The target was the bacterial large ribosomal subunit protein uL18.

Target sequence: MSKKNGNELRKRRHQRLRQKVKGTAERPRLHVARTLRHIHVQVIDDVNGKTLVAASTLQSEIAGQIEGGKGSVEAAKIVGANIAAKAKAAGIEAVVFDRNGVQYHGAVKEFAEAAREAGLQF

Starting minibinder sequence: MEEFLEELKKEYSPEAVREVREQVEEYEREMEEDRRRGRGHGGSPMSEREKENFLRTMAEQREEREEAARRQ

Predicted structure:
């Protein structure tokens, strides 16, 4: 057993935990990052290392629809509908929701419900 | 980051790259604010690779919106 193997094993274990939820082109990974001010969402093909579609309160098309705070429940619903529409337009019907680090309540819950109502399966 | 933005200039319009630069600046401010206060409200932060892919995708989506607008 080599000394380099110890460091490599730690990286692989860490990588597996982060990639426990893995997306493909047919069923990509839905990733949500919510901050105090914004909601950032990606639909990711982990096999090819590419983001297929994205939605964010940073985008003018979404920000213009939001009257309240951009990290709010209202914003989450708008972002959810938006990402589902973009996914549908890209031929993506089903995703795997990335639950790592996600508390399923509040804005994240409202985002997910809106995306499902708009036709995204997960 | 400046290397990433230089790469975007090769693929996207000056307007799309400018919008991405503004988005990067806002994202960096909110990450710095979250770091000073601890974690944000939910979700895990993006890896550097995920951040670049995210920003590139937003540039692509801006270009698509511009293209659609030209067809009106």

All structures and effects on binding were computed from models of the complex, not measured.

Round 1 put methionine in place of binder Arg37 and phenylalanine in place of His41. Arg37, in helix 2, had grazed target Leu36, and His41, in a loop, had grazed target Arg34 and Gln103. The pair was predicted to be neutral and was not kept. Met37 made no lasting contact, and Phe41 rested against target Thr35 without evident benefit.

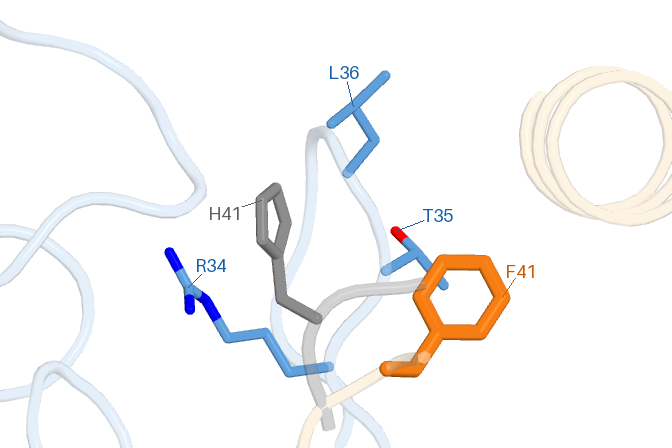
Phenylalanine (orange) in place of binder His41 (gray), with target Arg34, Thr35 and Leu36 (blue). Only one of the repeated predictions is pictured each time, with dashes for its possible hydrogen bonds; only those that persist from model to model count as bonds in the text.

Round 2 tried aspartate in place of Glu19, which lightly touched target Ser60, and arginine in place of Glu33, which formed a salt bridge with target Arg37. Predicted affinity was essentially unchanged, and the starting design stayed. Asp19 had no stable partner and Arg33 faced a like charge, suggesting that this salt bridge contributed little.

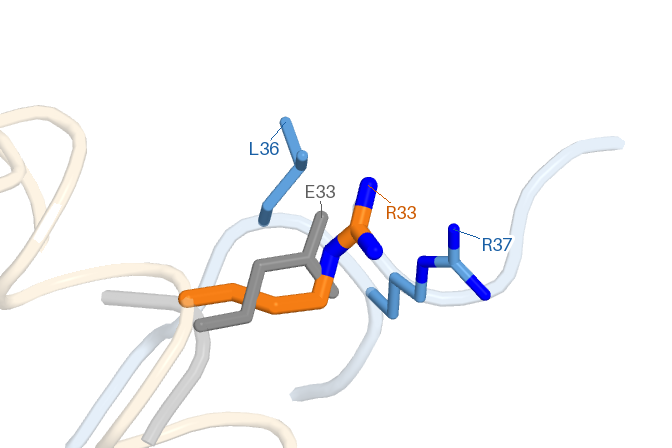
Arginine in place of binder Glu33, with target Leu36 and Arg37.

Round 3 returned to two marginal contacts, with tyrosine in place of binder Arg37 and proline in place of His41. The predicted effect was neutral, and neither was retained. Tyr37 found no steady partner, and Pro41 brushed target Arg34 and Gly101. Elsewhere, binder Arg39 met target Leu36, while Glu26 lost its hydrogen bond to target His38.

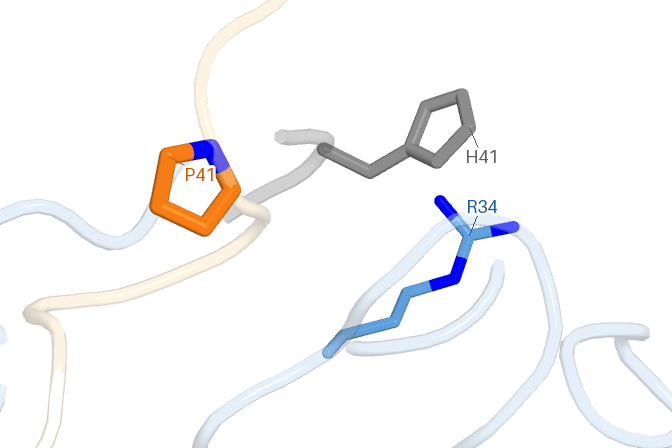
Proline in place of binder His41, with target Arg34 and the old binder overlaid on the new pose.

Round 4 combined tyrosine in place of the lightly engaged His41 with glutamate in place of Gln61. In helix 3, Gln61 had lain against target Ala54 and Lys86, hydrogen-bonding to the Ala54 backbone. The variant was expected to be a weaker binder and was dropped. Tyr41 contacted target Arg34 and Leu36, while the new glutamate bonded to target Gln59 and paired with Lys86. These gains perhaps failed to repay the lost backbone bond; unlike glutamine, a charged glutamate side chain cannot donate a hydrogen bond.

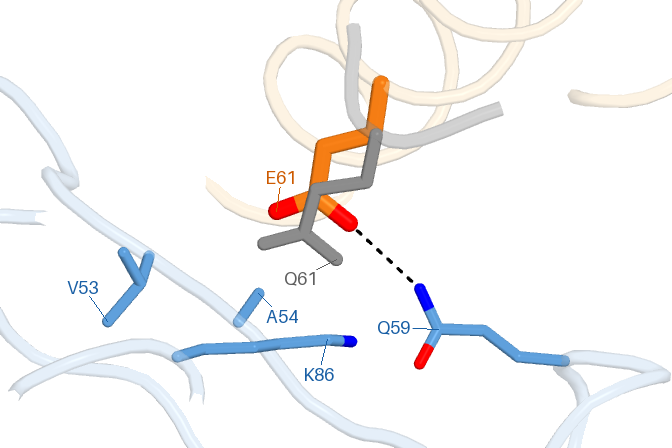
Glutamate in place of binder Gln61, with target Val53, Ala54, Gln59 and Lys86.

Round 5 introduced leucine in place of Asp34, which skimmed target Thr35 and Leu36, and arginine in place of Phe54, which sat against target His40, Gln42, Ala54 and Ser56. The pair was predicted to be strongly deleterious and was discarded. The binder could no longer be placed reliably. A charged side chain probably suited this strand surface less than an aromatic ring, although neither mutation was tested alone.

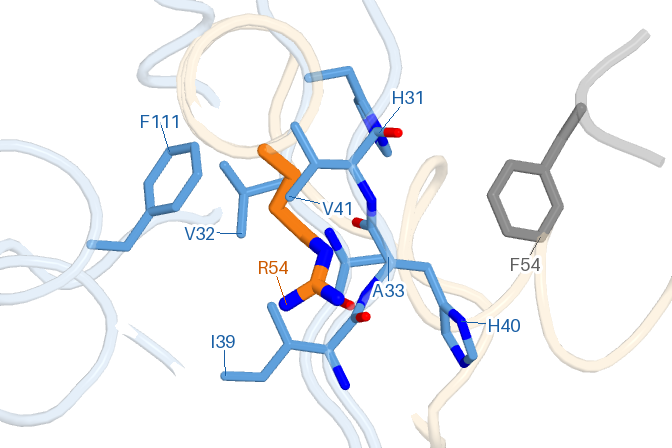
Arginine in place of binder Phe54, overlaid on the earlier pose, with target residues including His31, His40 and Val41.

Round 6 paired methionine in place of Glu26 with glutamate in place of Gln61. Glu26 had hydrogen-bonded to target His38 and touched Leu58, and Gln61 had bonded to target Ala54. Predicted affinity was lower, so both were set aside. Met26 kept only the Leu58 contact, and the glutamate again traded Ala54 for bonds to target Gln59 and Lys86. The resemblance to round 4 cast suspicion on the shared mutation.

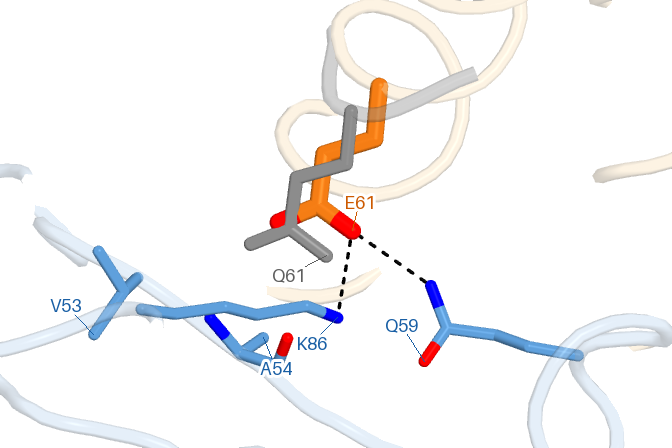
Glutamate in place of binder Gln61, beside target Val53, Ala54, Gln59 and Lys86.

Round 7 altered helix 3, with asparagine in place of Phe54, the ring on the target's strands, and leucine in place of Arg65, the salt-bridge partner of target Glu61. This was predicted to impair binding severely and was not kept. No trustworthy bound arrangement emerged. Loss of the ring's broad surface was a plausible cause, though the missing charge pair may have contributed.

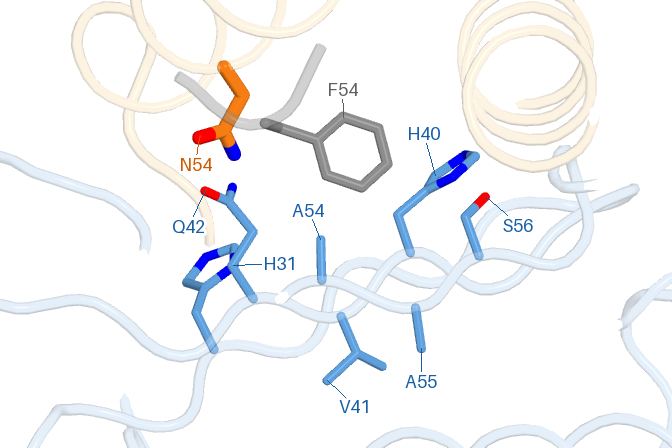
Asparagine in place of binder Phe54, overlaid on the earlier pose, with target residues including His40, Gln42, Ala54 and Ser56.

Round 8 tested glutamine in place of the peripheral His41 and leucine in place of Gln61, the partner of target Ala54 and Lys86. The predicted effect was negative, and the starting design remained. Gln41 engaged target Gln103, but Leu61 scarcely reached Ala54. Binder Thr57 also lost packing against target Thr51 and Val53, and Glu26 lost its bond to target His38. Leucine's side chain cannot hydrogen-bond, which again suggested that the Ala54 backbone needed a partner.

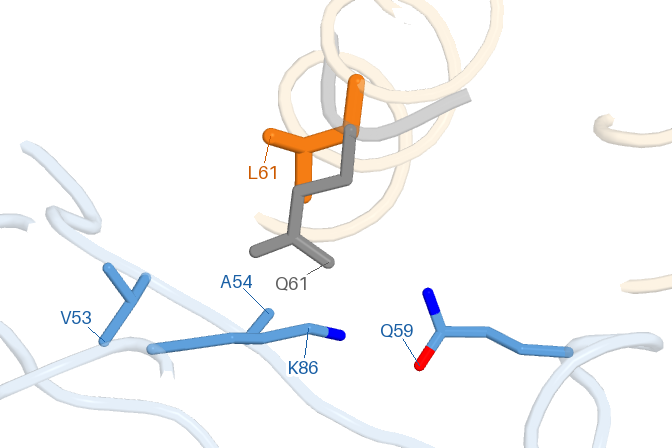
Leucine in place of binder Gln61, with target Val53, Ala54, Gln59 and Lys86.

Round 9 put isoleucine in place of Gln23, which leaned on target Leu58 from helix 2, and proline in place of the loosely contacting His41. Predicted affinity was much higher, and this became the best design so far. Ile23 packed against target Leu58 and Gln59, while Pro41 only grazed target Gly101. Binder Glu19 gained hydrogen bonds to the side chain and backbone of target Ser60, and Glu30 bonded to the target Arg37 backbone, although side-chain bonds to target His38 and His31 disappeared. Because Pro41 had been part of a neutral pair, the likelier contributor was Ile23, whose branched, nonpolar side chain may have seated the helix against the target loop.

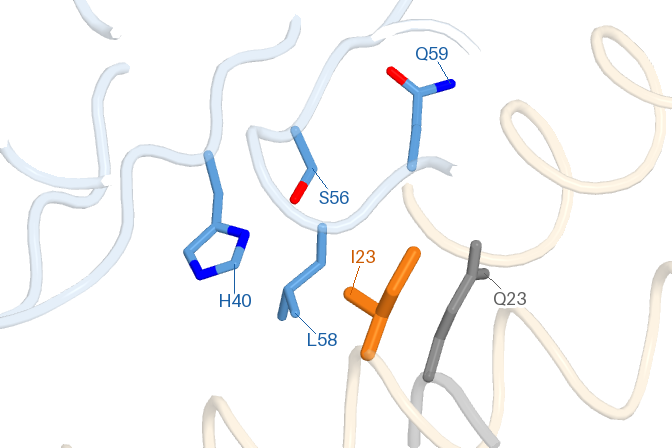
Isoleucine in place of binder Gln23, with target His40, Ser56, Leu58 and Gln59.

Round 10, built on that design, tried lysine in place of Glu11, a helix 1 residue without stable target contacts, and methionine in place of Ile23, the partner of target Leu58 and Gln59. The variant was expected to be a much weaker binder and was rejected. Lys11 remained unengaged and Met23 touched the same residues, but the new bonds to target Ser60 and Arg37 vanished. Shape may therefore have mattered beyond hydrophobicity, although the charge reversal could not be excluded.

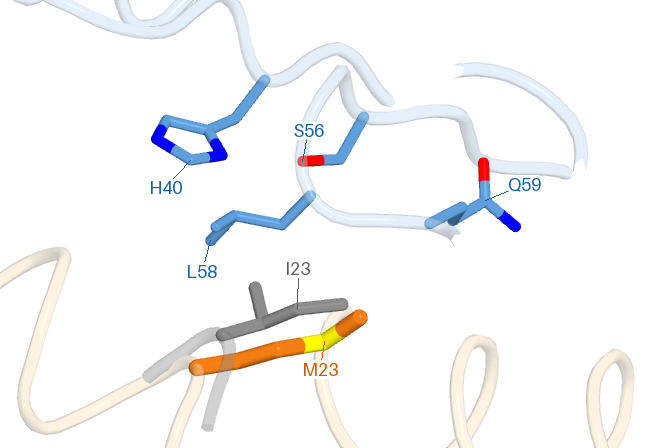
Methionine in place of binder Ile23, with target His40, Ser56, Leu58 and Gln59.

Round 11 used alanine in place of Glu50 and lysine in place of Phe54. Glu50 had formed a salt bridge with target Arg29 and contacted Gln42 and Ile44; Phe54 had covered target His40, Gln42 and Ala54. The predicted effect was strongly negative, and the pair was dropped. Modelling gave no dependable complex, as with every variant that made position 54 polar, pointing again to the ring.

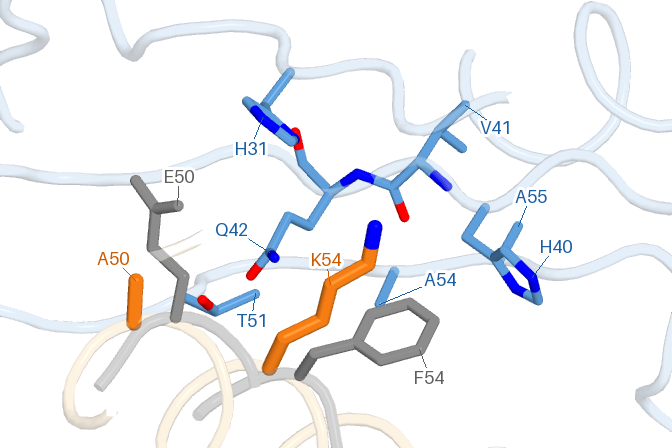
Lysine in place of binder Phe54 and alanine in place of Glu50, overlaid on the earlier pose, with target residues including His40, Gln42 and Ala54.

Round 12 introduced glutamine in place of Glu30, which bonded to target Thr35 and Arg37, and lysine in place of Glu50, which paired with target Arg29. These mutations were predicted to impair binding greatly and were not carried forward. Gln30 kept its packing but lost the hydrogen bonds and salt bridge. Lys50 touched target His31 and Ile44 while bringing positive charge near Arg29. The target's arginines probably favored acidic partners, but the two effects were not separated.

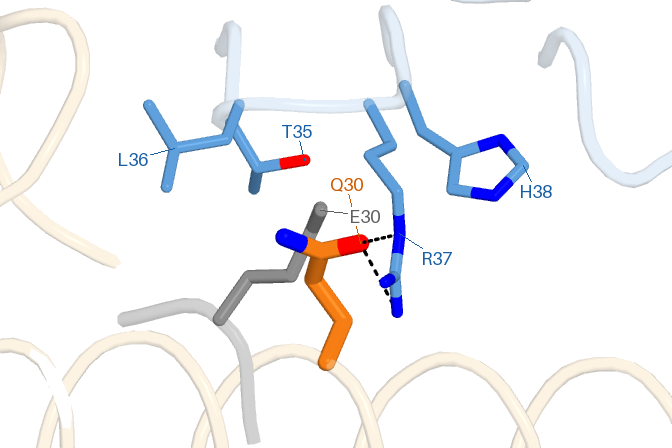
Glutamine in place of binder Glu30, with target Thr35, Leu36, Arg37 and His38.

Round 13 tested alanine in place of Glu19, which bonded to target Ser60, and threonine in place of Ile23, which covered target Leu58 and Gln59. Predicted affinity was far lower, and both were discarded. Ala19 made no steady contact and Thr23 reached only Leu58. Although binder Arg65 picked up a bond to Ser60, the smaller side chains apparently held this target loop less well.

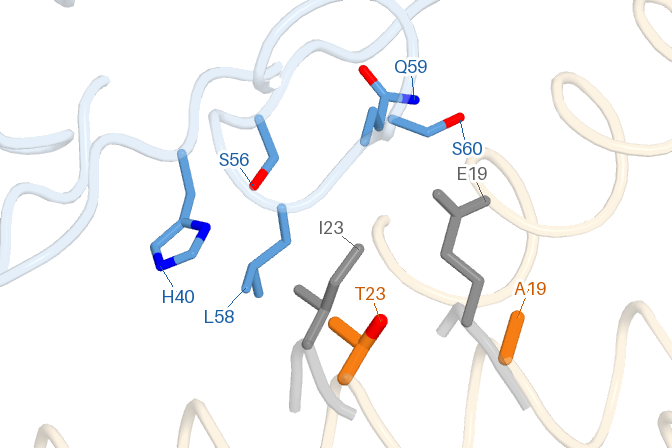
Threonine in place of binder Ile23 and alanine in place of Glu19, with target residues including Leu58, Gln59 and Ser60.

Round 14 put asparagine in place of Asp34 and glutamate in place of Pro41, which had brushed target Leu36 and Gly101, respectively. The pair was predicted to be neutral, leaving the best design so far unchanged. Asn34 had no lasting partner and Glu41 merely grazed Gly101, suggesting that proline was not essential to the gain in round 9.

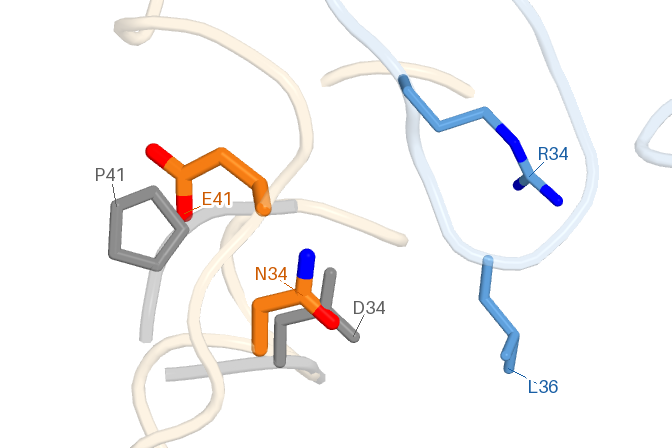
Glutamate in place of binder Pro41 and asparagine in place of Asp34, with target Arg34 and Leu36.

Round 15 tried valine in place of Asn53 and tyrosine in place of Gln61. The original amides had hydrogen-bonded to the backbones of target Gly49 and Ala54, respectively. The combination was predicted to be highly deleterious and was rejected. Val53 touched target Thr51 but lost the Gly49 bond, whereas Tyr61 preserved the Ala54 bond. Binder Glu19, Ile23 and Thr57 each lost some contact, so the missing bond or the bulky ring may have shifted the helices.

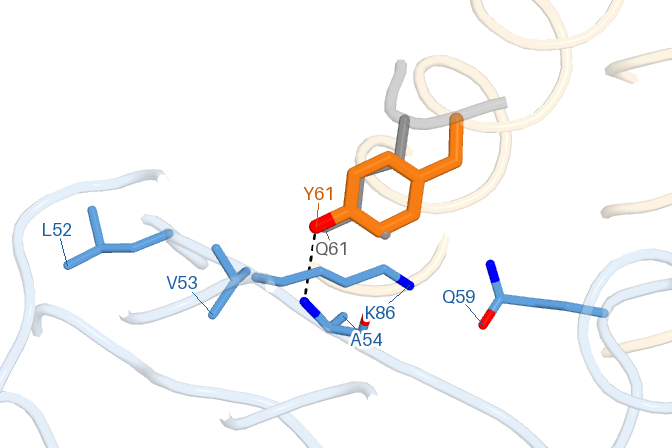
Tyrosine in place of binder Gln61, with target Leu52, Val53, Ala54, Gln59 and Lys86.

Round 16 introduced aspartate in place of Gly40 and threonine in place of Ser47, both loop residues without steady target contacts. The pair was predicted to improve binding and was kept. Asp40 only skimmed target Gln103 and Thr47 remained unengaged, so the contacts did not explain the gain. A less flexible loop or attraction to the basic target might have contributed.

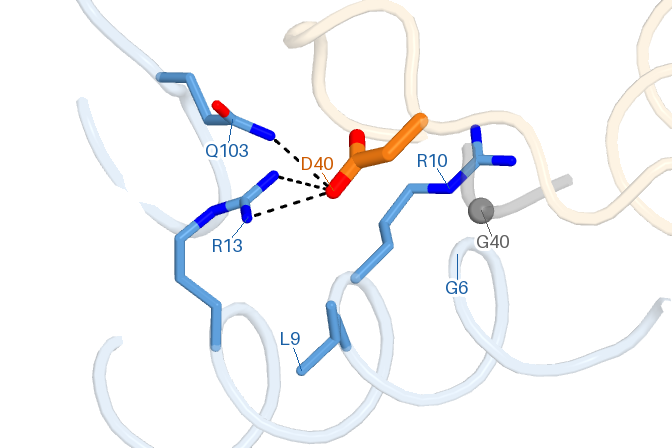
Aspartate in place of binder Gly40, with target residues including Arg10, Arg13 and Gln103.

The best design overall carried Ile23, Asp40, Pro41 and Thr47, and its predicted affinity was far higher than at the start.

Final sequence: MEEFLEELKKEYSPEAVREVREIVEEYEREMEEDRRRGRDPGGSPMTEREKENFLRTMAEQREEREEAARRQ

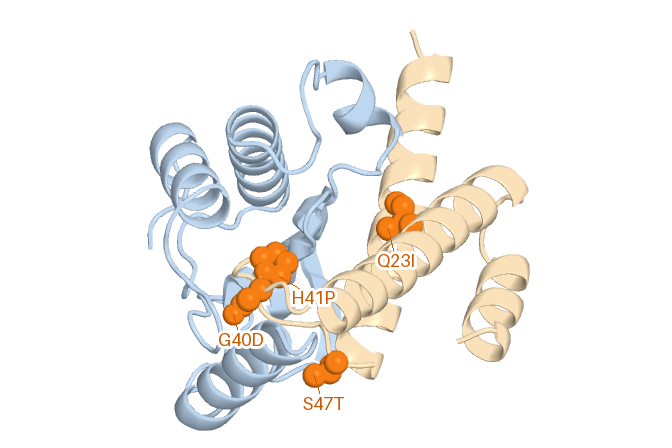
The final complex, with the target pale blue, the binder pale orange and the mutated side chains as orange spheres.

The predictions favored an interface carried by binder helices 2 and 3, though paired mutations left individual roles inferred. In helix 3, they favored aromatic Phe54 over target His40, Gln42 and Ala54, acidic Glu50 beside target Arg29, and the amides Asn53 and Gln61 bonded to the target backbone. In helix 2, they favored branched, nonpolar Ile23 against target Leu58 and Gln59, Glu19 reaching target Ser60, and acidic Glu30 at target Thr35 and Arg37. Binder positions 33, 37 and 41 appeared tolerant, and Asp40 with Thr47 was preferred in the loop. The predictions argued against polar replacements for Phe54, removal of the acids at 30 and 50, methionine or threonine at 23, and exchange of the backbone-binding amides for charged, nonpolar or bulky side chains.